The target was a NIPSNAP domain-containing protein from Vibrio.

Target sequence: MEVIMLYRIDPEKDLMFAREFLDKPLGSPSPGLSRVLNRMRYDPTGHQLFILTKVPFKEFVLVEMPPEREKPLVYMEEFQFSSIEEAEVELFKMRWKALTGKDLEAQLSE

Starting nanobody, numbered sequentially along its chain: QVQLQESGGGLVQPGGSLRLSCAASGTASVKDPMGWYRQAPGKERELVASINSYGKTNYAESVEGRFTISRDNVKNTLYLQMNSLKPEDTAMYYCRDVVYRSWGQGTQVTVSS

Predicted starting complex, target first:
Amino acid sequence: MEVIMLYRIDPEKDLMFAREFLDKPLGSPSPGLSRVLNRMRYDPTGHQLFILTKVPFKEFVLVEMPPEREKPLVYMEEFQFSSIEEAEVELFKMRWKALTGKDLEAQLSE
Amino acid sequence: QVQLQESGGGLVQPGGSLRLSCAASGTASVKDPMGWYRQAPGKERELVASINSYGKTNYAESVEGRFTISRDNVKNTLYLQMNSLKPEDTAMYYCRDVVYRSWGQGTQVTVSS
Repeated sequence: MEVIMLYRIDPEKDLMFAREFLDKPLGSPSPGLSRVLNRMRYDPTGHQLFILTKVPFKEFVLVEMPPEREKPLVYMEEFQFSSIEEAEVELFKMRWKALTGKDLEAQLSE
Repeated sequence: QVQLQESGGGLVQPGGSLRLSCAASGTASVKDPMGWYRQAPGKERELVASINSYGKTNYAESVEGRFTISRDNVKNTLYLQMNSLKPEDTAMYYCRDVVYRSWGQGTQVTVSS
């Protein structure tokens, strides 16, 4: 497994792509934003995160799928939002913080 | 390194109150989506209360009206105010910061006469 070939998100240079995402979370991403999003979706432990619709248009939660097929899904119900746009924005912010150590909202307020 | 430290548990009689604290340090922030979970012996860990980054709260049906989740951004501390405690609330209580998917070590709450 070649985990050392990962794109490293630069919280200064890539901030423009974070702005693009927050402007249109459901839009078609530019190539630069696509690279950021692809990095954010990769987890070297094999776990996958996705937003699950519990109640259409009203309730969205975060779910973690372990790499082992026999293990159950892990529901992260503290990650609960009433719109898909809010959920996608929050997931982006949490991944930004996890990968860069920076609080995106604080960066954008500068 | 993310660090979460629960405190405030103890032994209390039915009808009593306790306030749990979860001190976050390192890169952990109580502005993240966070929650309190509990696990009684022989049962699975369950969500008790959550607060998201927008301040929306959710509660398990069994605790709604009795428990209140809150946070202090200055102290970077999450709270769970537990009132009208019942023996069924006896459990180990844990906090979680969803960004790092980490757990604290837990604080025991025991409600017994």

All structures and binding effects were computed rather than measured.

The first variant changed the binder's Arg96 to Ile in CDR3, and the takeaway was that predicted binding deteriorated. Arg96 had only grazed the target's Val74, Met76 and Glu78, yet with Ile the nanobody could not be placed reliably. Losing a positive charge near an acidic surface may have been the cause.

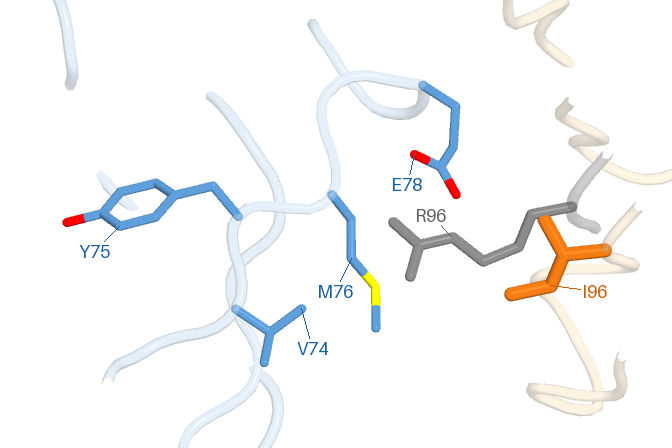
Arg96 to Ile, with the old side chain in gray, the new one in orange and target residues Val74, Tyr75, Met76 and Glu78 in blue. The close-ups each come from a single predicted structure, whose polar contacts are dashed; the text goes by what most predictions agree on, which may be fewer bonds.

Upon mutation of Ser50 to Asn in CDR2, the complex was predicted to form less readily. The small serine had rested against the target's Glu78, whereas Asn gave no dependable binding orientation, perhaps for lack of room. The starting sequence remained the baseline.

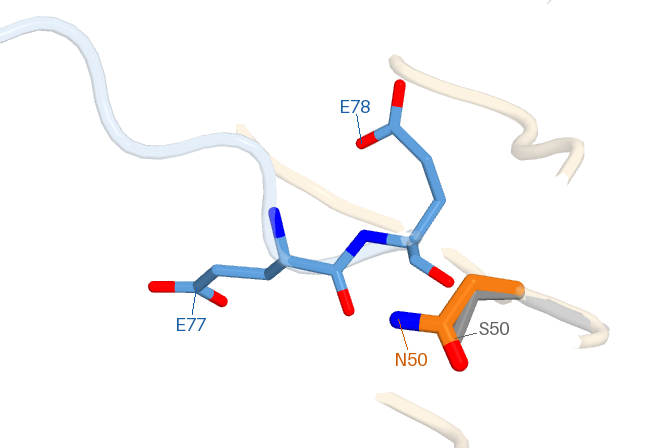
Ser50 to Asn, overlaid on the earlier pose beside target Glu77 and Glu78.

Our model estimated that Thr27 to Lys in CDR1, together with Val98 to His in CDR3, diminished binding. Thr27 had made no lasting contact, but Val98 had nestled among the target's Met76, Glu78, Phe79 and Met94. No convincing complex emerged. A polar ring plausibly suited that largely hydrophobic patch poorly, although the two mutations were not tested apart.

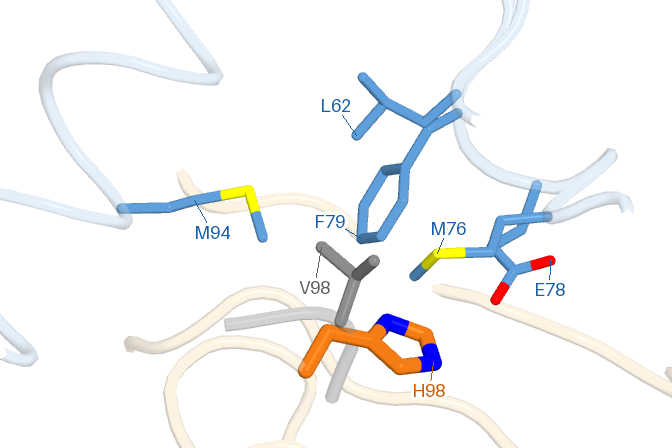
Val98 to His among target Leu62, Met76, Glu78, Phe79 and Met94.

Once Val98 to Leu was in the binder's sequence, affinity was expected to be higher. Leucine kept contact with target Glu78 and Phe79 but gave up Met76 and Met94. In CDR2, Ser50 gained a hydrogen bond to the backbone of target Glu78, the Ser53 backbone bonded to target Glu90, and Lys56 met target Gln80. These gains may have outweighed the contacts that binder Arg101 lost with target Asp43 and Leu49. This variant became the baseline.

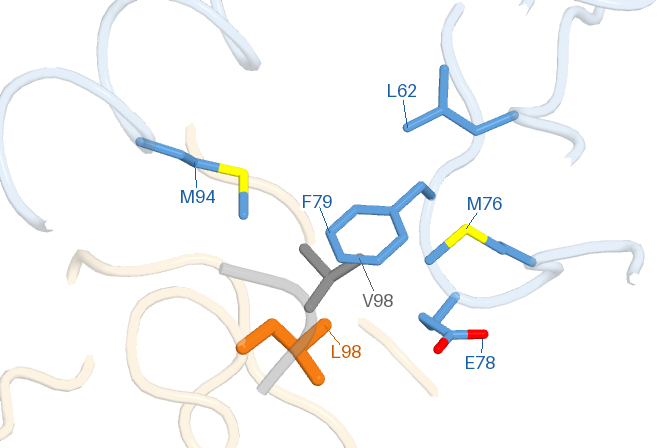
Val98 to Leu among target Leu62, Met76, Glu78, Phe79 and Met94.

Relative to that baseline, Thr27 to Asn in CDR1 plus Tyr54 to Phe in CDR2 was predicted to bind better. Where Thr27 had only brushed target Lys97, Asn27 made a backbone hydrogen bond to it. Phe54, lacking the tyrosine hydroxyl, still lay against target Glu86 and Val89 and added Glu90. Either mutation could have offset the lost hydrogen bond between framework Tyr37 and target Glu78, and both were carried forward.

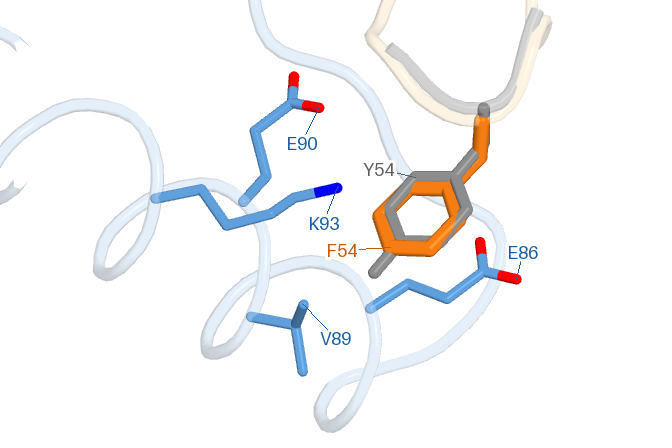
Tyr54 to Phe beside target Glu86, Val89, Glu90 and Lys93.

For three CDR3 mutations, Leu98 to Val, Tyr100 to Phe and Arg101 to Leu, the takeaway was weaker predicted binding. The nanobody shifted, setting Val98 against target Leu49, Met76, Phe79 and Met94. Phe100 added target Ala98 to the existing Lys97 contact, and Leu101 reached target His47, Leu49 and Glu64, where the arginine had lacked a stable partner. The cost may have lain elsewhere, as binder Pro33, Leu47 and Asn52 lost contacts with target Glu90, Glu77 and Gln80, respectively.

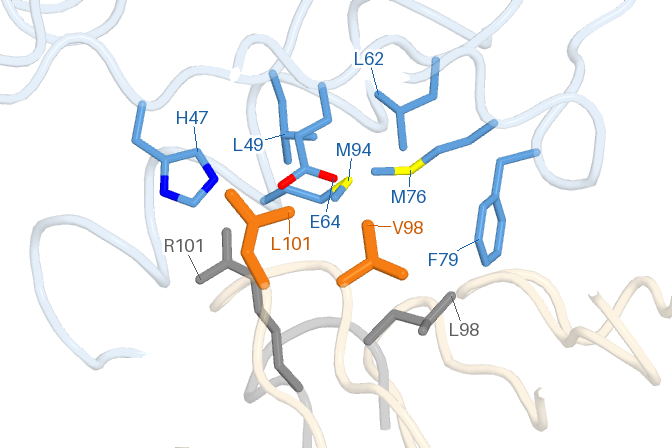
Leu98 to Val and Arg101 to Leu, with target His47, Leu49, Glu64, Met76, Phe79 and Met94.

Upon mutation of the binder's Arg101 to Leu alone, the modelled complex formed far less readily. With Leu98 still in CDR3, the new leucine only skimmed target Met76, although framework Tyr37 regained its bond to target Glu78. The mutation may have left a hydrophobic side chain exposed with little packing in return.

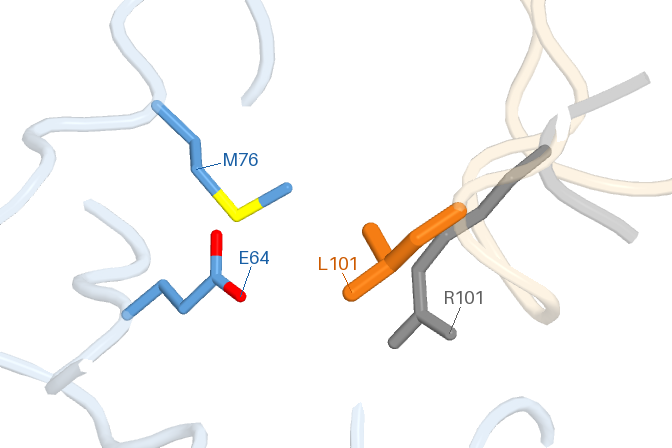
Arg101 to Leu near target Glu64 and Met76.

Our model estimated that Ser53 to Lys in CDR2 with Leu98 to Ala in CDR3 greatly diminished binding. Ser53 had hydrogen-bonded to target Glu90 and Lys93. Lysine formed salt bridges with target Glu90 and Glu105 but brought its charge close to that of Lys93. Ala98 still touched target Glu78 and Phe79, while the nanobody moved and its Pro33 left target Glu90 and Met94. Repulsion, reduced hydrophobic bulk or both could have been responsible.

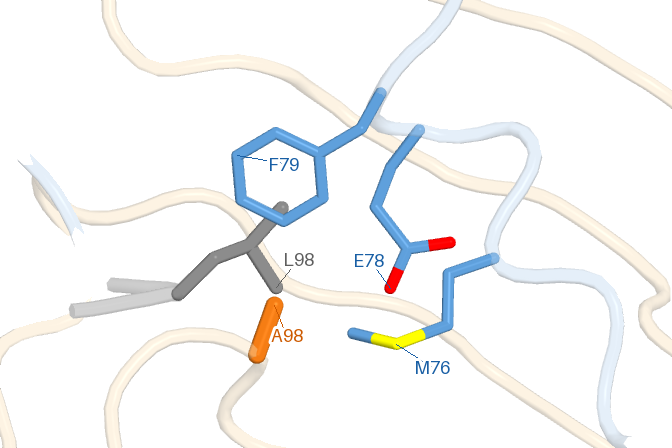
Leu98 to Ala beside target Met76, Glu78 and Phe79.

Once Phe54 to Tyr and Lys56 to Asn were in CDR2, computed affinity was much lower. Phe54 had covered target Glu86, Val89 and Glu90, and Lys56 had stretched along target Gln80, Phe81 and Ser82. The variant had no trustworthy placement, so any loss of reach from the shorter asparagine remained conjecture.

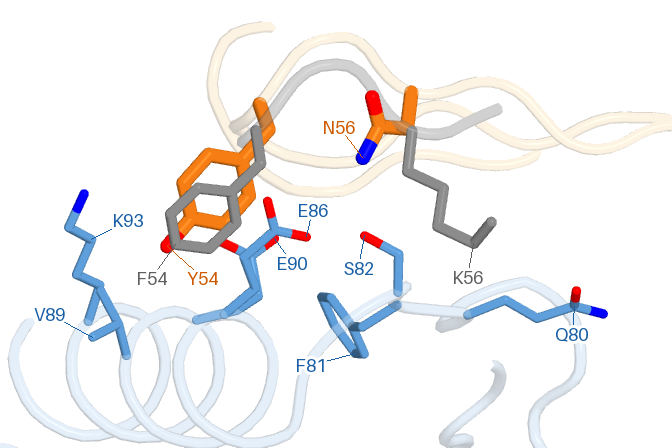
Phe54 to Tyr and Lys56 to Asn, with target Gln80, Phe81, Ser82, Glu86, Val89 and Glu90.

Relative to the baseline, the CDR2 pair Phe54 to Tyr and Lys56 to Arg was predicted to bind far worse. Tyr54 lost target Val89, and Arg56 made only glancing contact with target Gln80, Phe81 and Ser82. Binder Ser53 also lost its bond to target Lys93, though binder Tyr37 recovered its own to Glu78. Keeping the charge at position 56 did not preserve the packing there.

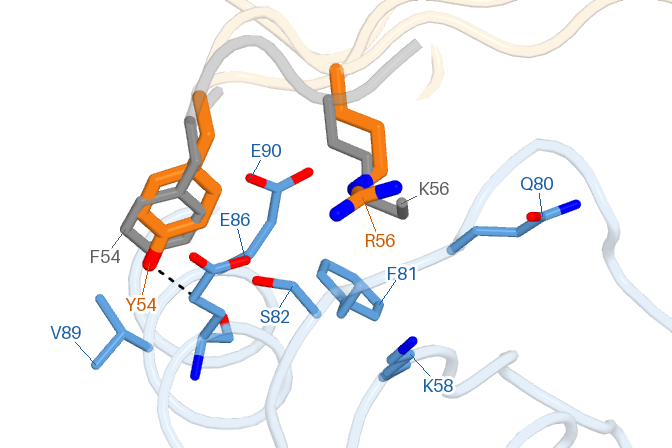
Lys56 to Arg and Phe54 to Tyr, with target Gln80, Phe81, Ser82, Glu86, Val89 and Glu90.

The takeaway for Leu98 to Val alone in CDR3 was that predicted binding deteriorated sharply. Of the leucine's target partners, Glu78 and Phe79, valine kept only Phe79, and binder Asn58 lost hydrogen bonds to target Glu77 and Gln80. New contacts, including a salt bridge from binder Arg101 to target Glu64, apparently did not compensate. In this background the longer leucine seemed to seat the nanobody better, and it stayed.

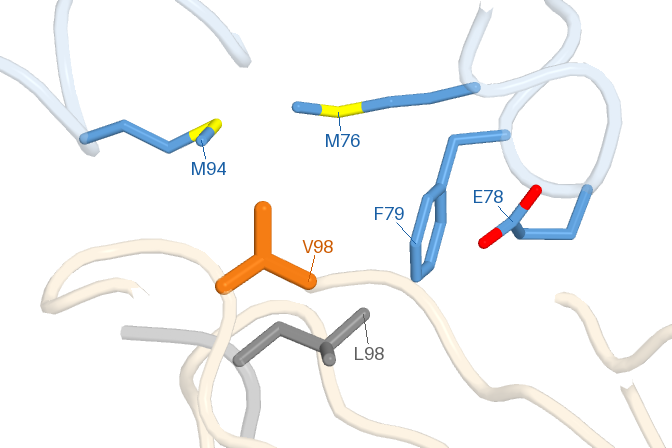
Leu98 to Val beside target Met76, Glu78, Phe79 and Met94.

Upon mutation of the binder's Phe54 to Arg, Leu98 to Val and Tyr100 to Phe, the complex was predicted to form much less readily. Arg54 traded the ring's packing for a salt bridge with target Glu90, and Val98 held on to target Glu78 and Phe79. However, Phe100 lost the tyrosine's contact with target Lys97, and binder Pro33 came away from target Glu90 and Met94. That loosened hold on the target's helical surface may have outweighed the new charge pairing.

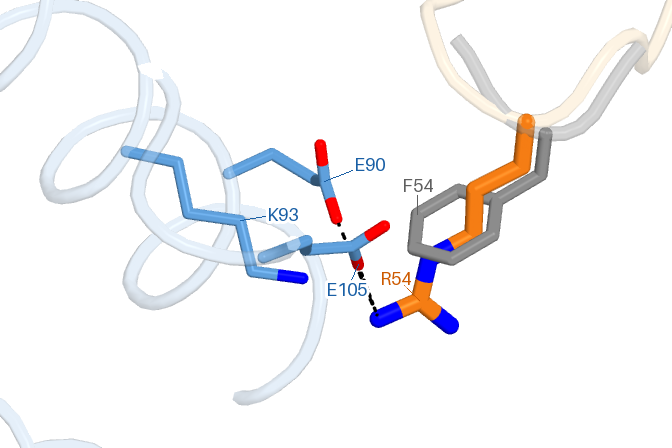
Phe54 to Arg, with the old binder overlaid on the new pose near target Glu90, Lys93 and Glu105.

Our model estimated that Phe54 to Arg, Leu98 to Val and Arg101 to Leu in the binder together boosted binding. Arg54 again paired with target Glu90. As the nanobody shifted, Val98 settled among target Leu49, Met76, Phe79 and Met94, and Leu101 replaced an unengaged arginine with packing against target His47, Leu49 and Glu64. Binder Pro33 and Ser50 also closed onto target Phe79.

Val98 and Leu101 had each been strongly unfavorable alone, which suggested that these mutations depended on one another. The pair had made the same contacts in an unfavorable variant bearing Phe54 and Phe100, so gaining Arg54, keeping Tyr100 or both probably mattered too. All three mutations entered the baseline.

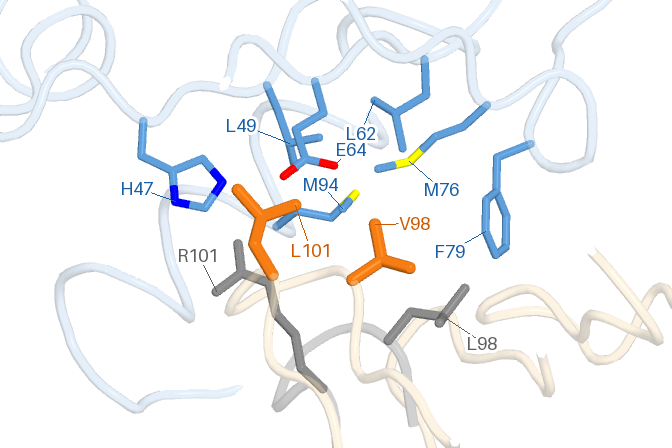
Leu98 to Val and Arg101 to Leu among target His47, Leu49, Glu64, Met76, Phe79 and Met94.

Once Asp32 to Trp and Met34 to Phe in CDR1 and Arg96 to Asp in CDR3 were introduced, expected affinity was far lower. In the baseline, Asp32 formed a salt bridge with target Lys97 and Arg96 another with target Glu64, while Met34 lightly touched target Phe79. The variant found no well-defined fit, plausibly because it removed both charge pairs and put an acid where it could repel Glu64.

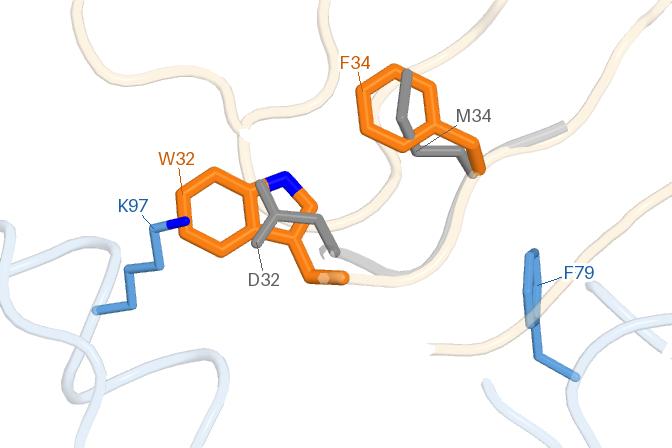
Asp32 to Trp and Met34 to Phe, overlaid on the earlier pose beside target Phe79 and Lys97.

Relative to the baseline, a binder with Ile51 to Met, Arg54 to Tyr and Arg96 to His was predicted to bind much worse. Ile51 in CDR2 had scarcely reached target Phe79, but the two arginines had paired with target Glu90 and Glu64. Neither tyrosine nor a mostly neutral histidine offered the same charge, which may explain why the complex could not be modelled with confidence.

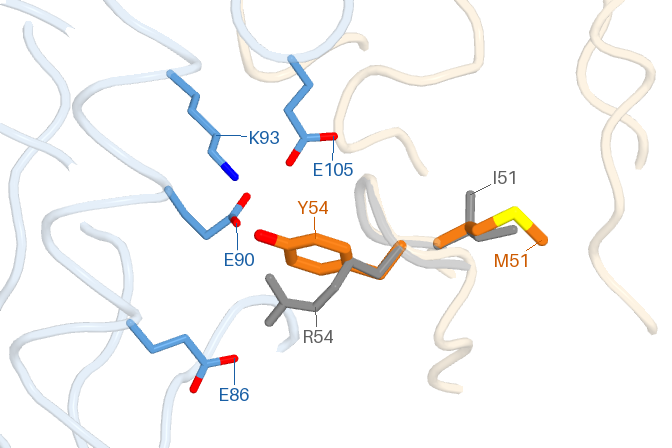
Arg54 to Tyr and Ile51 to Met, overlaid on the earlier pose near target Glu86, Glu90, Lys93 and Glu105.

For Arg54 to Tyr with Leu101 to Arg, which restored two of the binder's starting residues, the takeaway was a steep fall in predicted binding. Tyr54 hydrogen-bonded to target Lys93 in place of the Glu90 salt bridge. Arg101 formed salt bridges with target Asp43 and Glu64 and leaned on Leu49 and Met76. The nanobody also moved, and its Ser50 and Asn52 left target Phe79, so the added charge pairs may have come at the expense of overall fit.

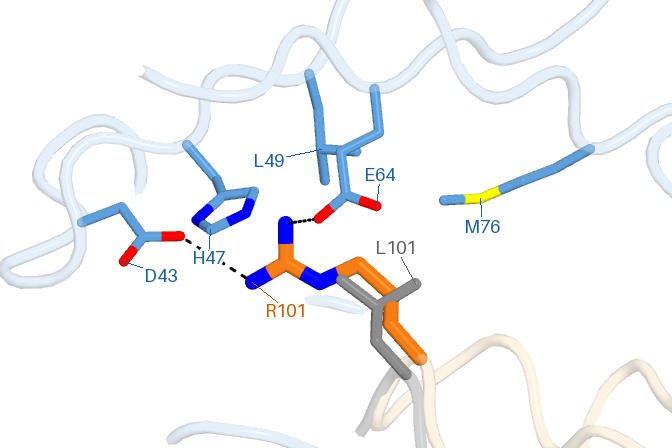
Leu101 to Arg among target Asp43, His47, Leu49, Glu64 and Met76.

Upon mutation of Ser50 to Asp and Arg54 to Phe in CDR2, the computed complex formed far less readily. Ser50 had sat against target Glu78 and Phe79, and Arg54 had paired with target Glu90. No reliable arrangement replaced those contacts. An aspartate next to Glu78 was likely repelled, and the phenylalanine could not supply a salt bridge.

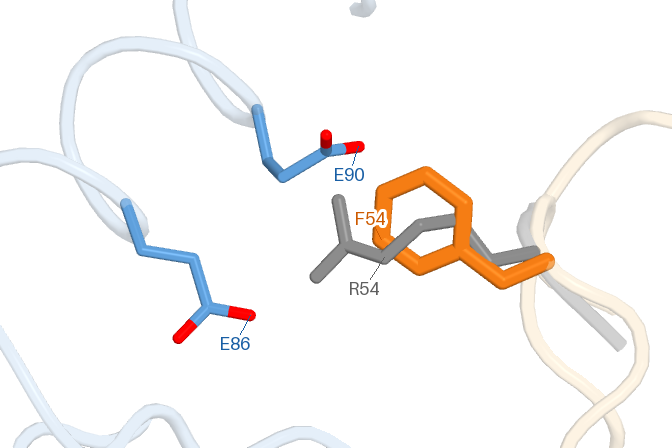
Arg54 to Phe, overlaid on the earlier pose beside target Glu86 and Glu90.

Our model estimated that Ser29 to Glu, Ser50 to Tyr and Val98 to Ile, one in each CDR, severely diminished binding. Ser29 had only skirted target Lys97, whereas Ser50 and Val98 had both pressed against target Phe79 and its neighbors. The variant's position on the target was uncertain. Added bulk may have crowded this region, but no single mutation could be blamed.

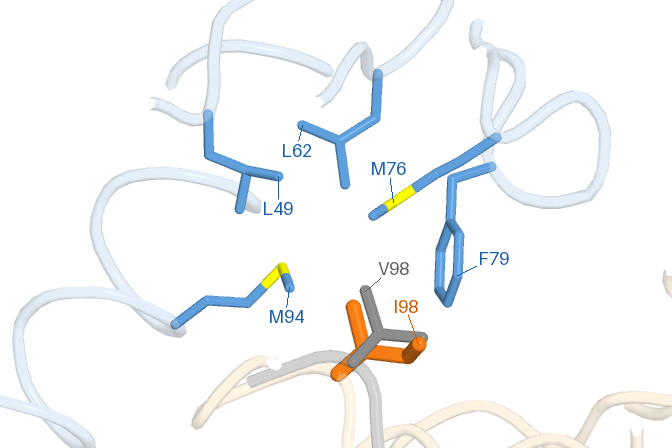
Val98 to Ile among target Leu49, Leu62, Met76, Phe79 and Met94.

The best design overall was the baseline set by Phe54 to Arg, Leu98 to Val and Arg101 to Leu. Its net changes from the start were Thr27 to Asn, Tyr54 to Arg and Arg101 to Leu. It was predicted to bind far better than the starting nanobody, with a confidently modelled interface.

Final sequence: QVQLQESGGGLVQPGGSLRLSCAASGNASVKDPMGWYRQAPGKERELVASINSRGKTNYAESVEGRFTISRDNVKNTLYLQMNSLKPEDTAMYYCRDVVYLSWGQGTQVTVSS

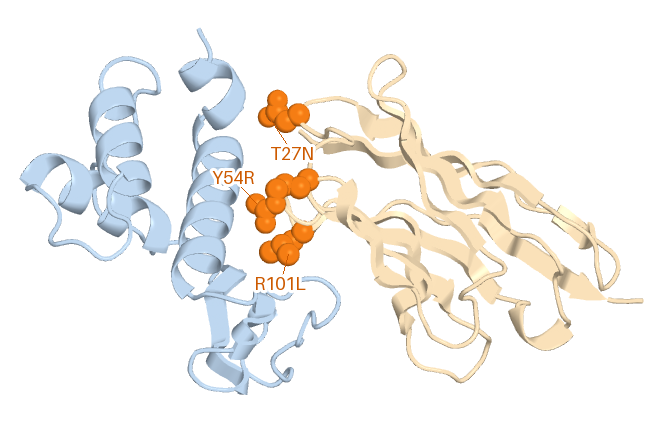
The final complex, with the target in pale blue, the binder in pale orange and side chains that differ from the start as orange spheres.

The predictions favored a binder with hydrophobic packing flanked by complementary charges. In CDR3, a compact Val98 covered target Leu49, Met76, Phe79 and Met94, with aliphatic Leu101 beside it and Val99 and Tyr100 against target Lys97 and Ala98. Binder Pro33, Ser50 and Asn52 also surrounded Phe79. Positive Arg54 and Arg96 met target Glu90 and Glu64, negative Asp32 met target Lys97, and polar Tyr37 and Ser53 hydrogen-bonded to target Glu78 and Glu90.

The predictions disfavored variants that enlarged binder Ser50, removed Arg96, put His, Ala or Ile at position 98 or replaced Tyr100 with Phe, although most of that evidence came from combined mutations. They favored choosing positions 54, 98 and 101 as a set, with Arg, Val and Leu together, and avoiding the introduction of Val98 or Leu101 on its own.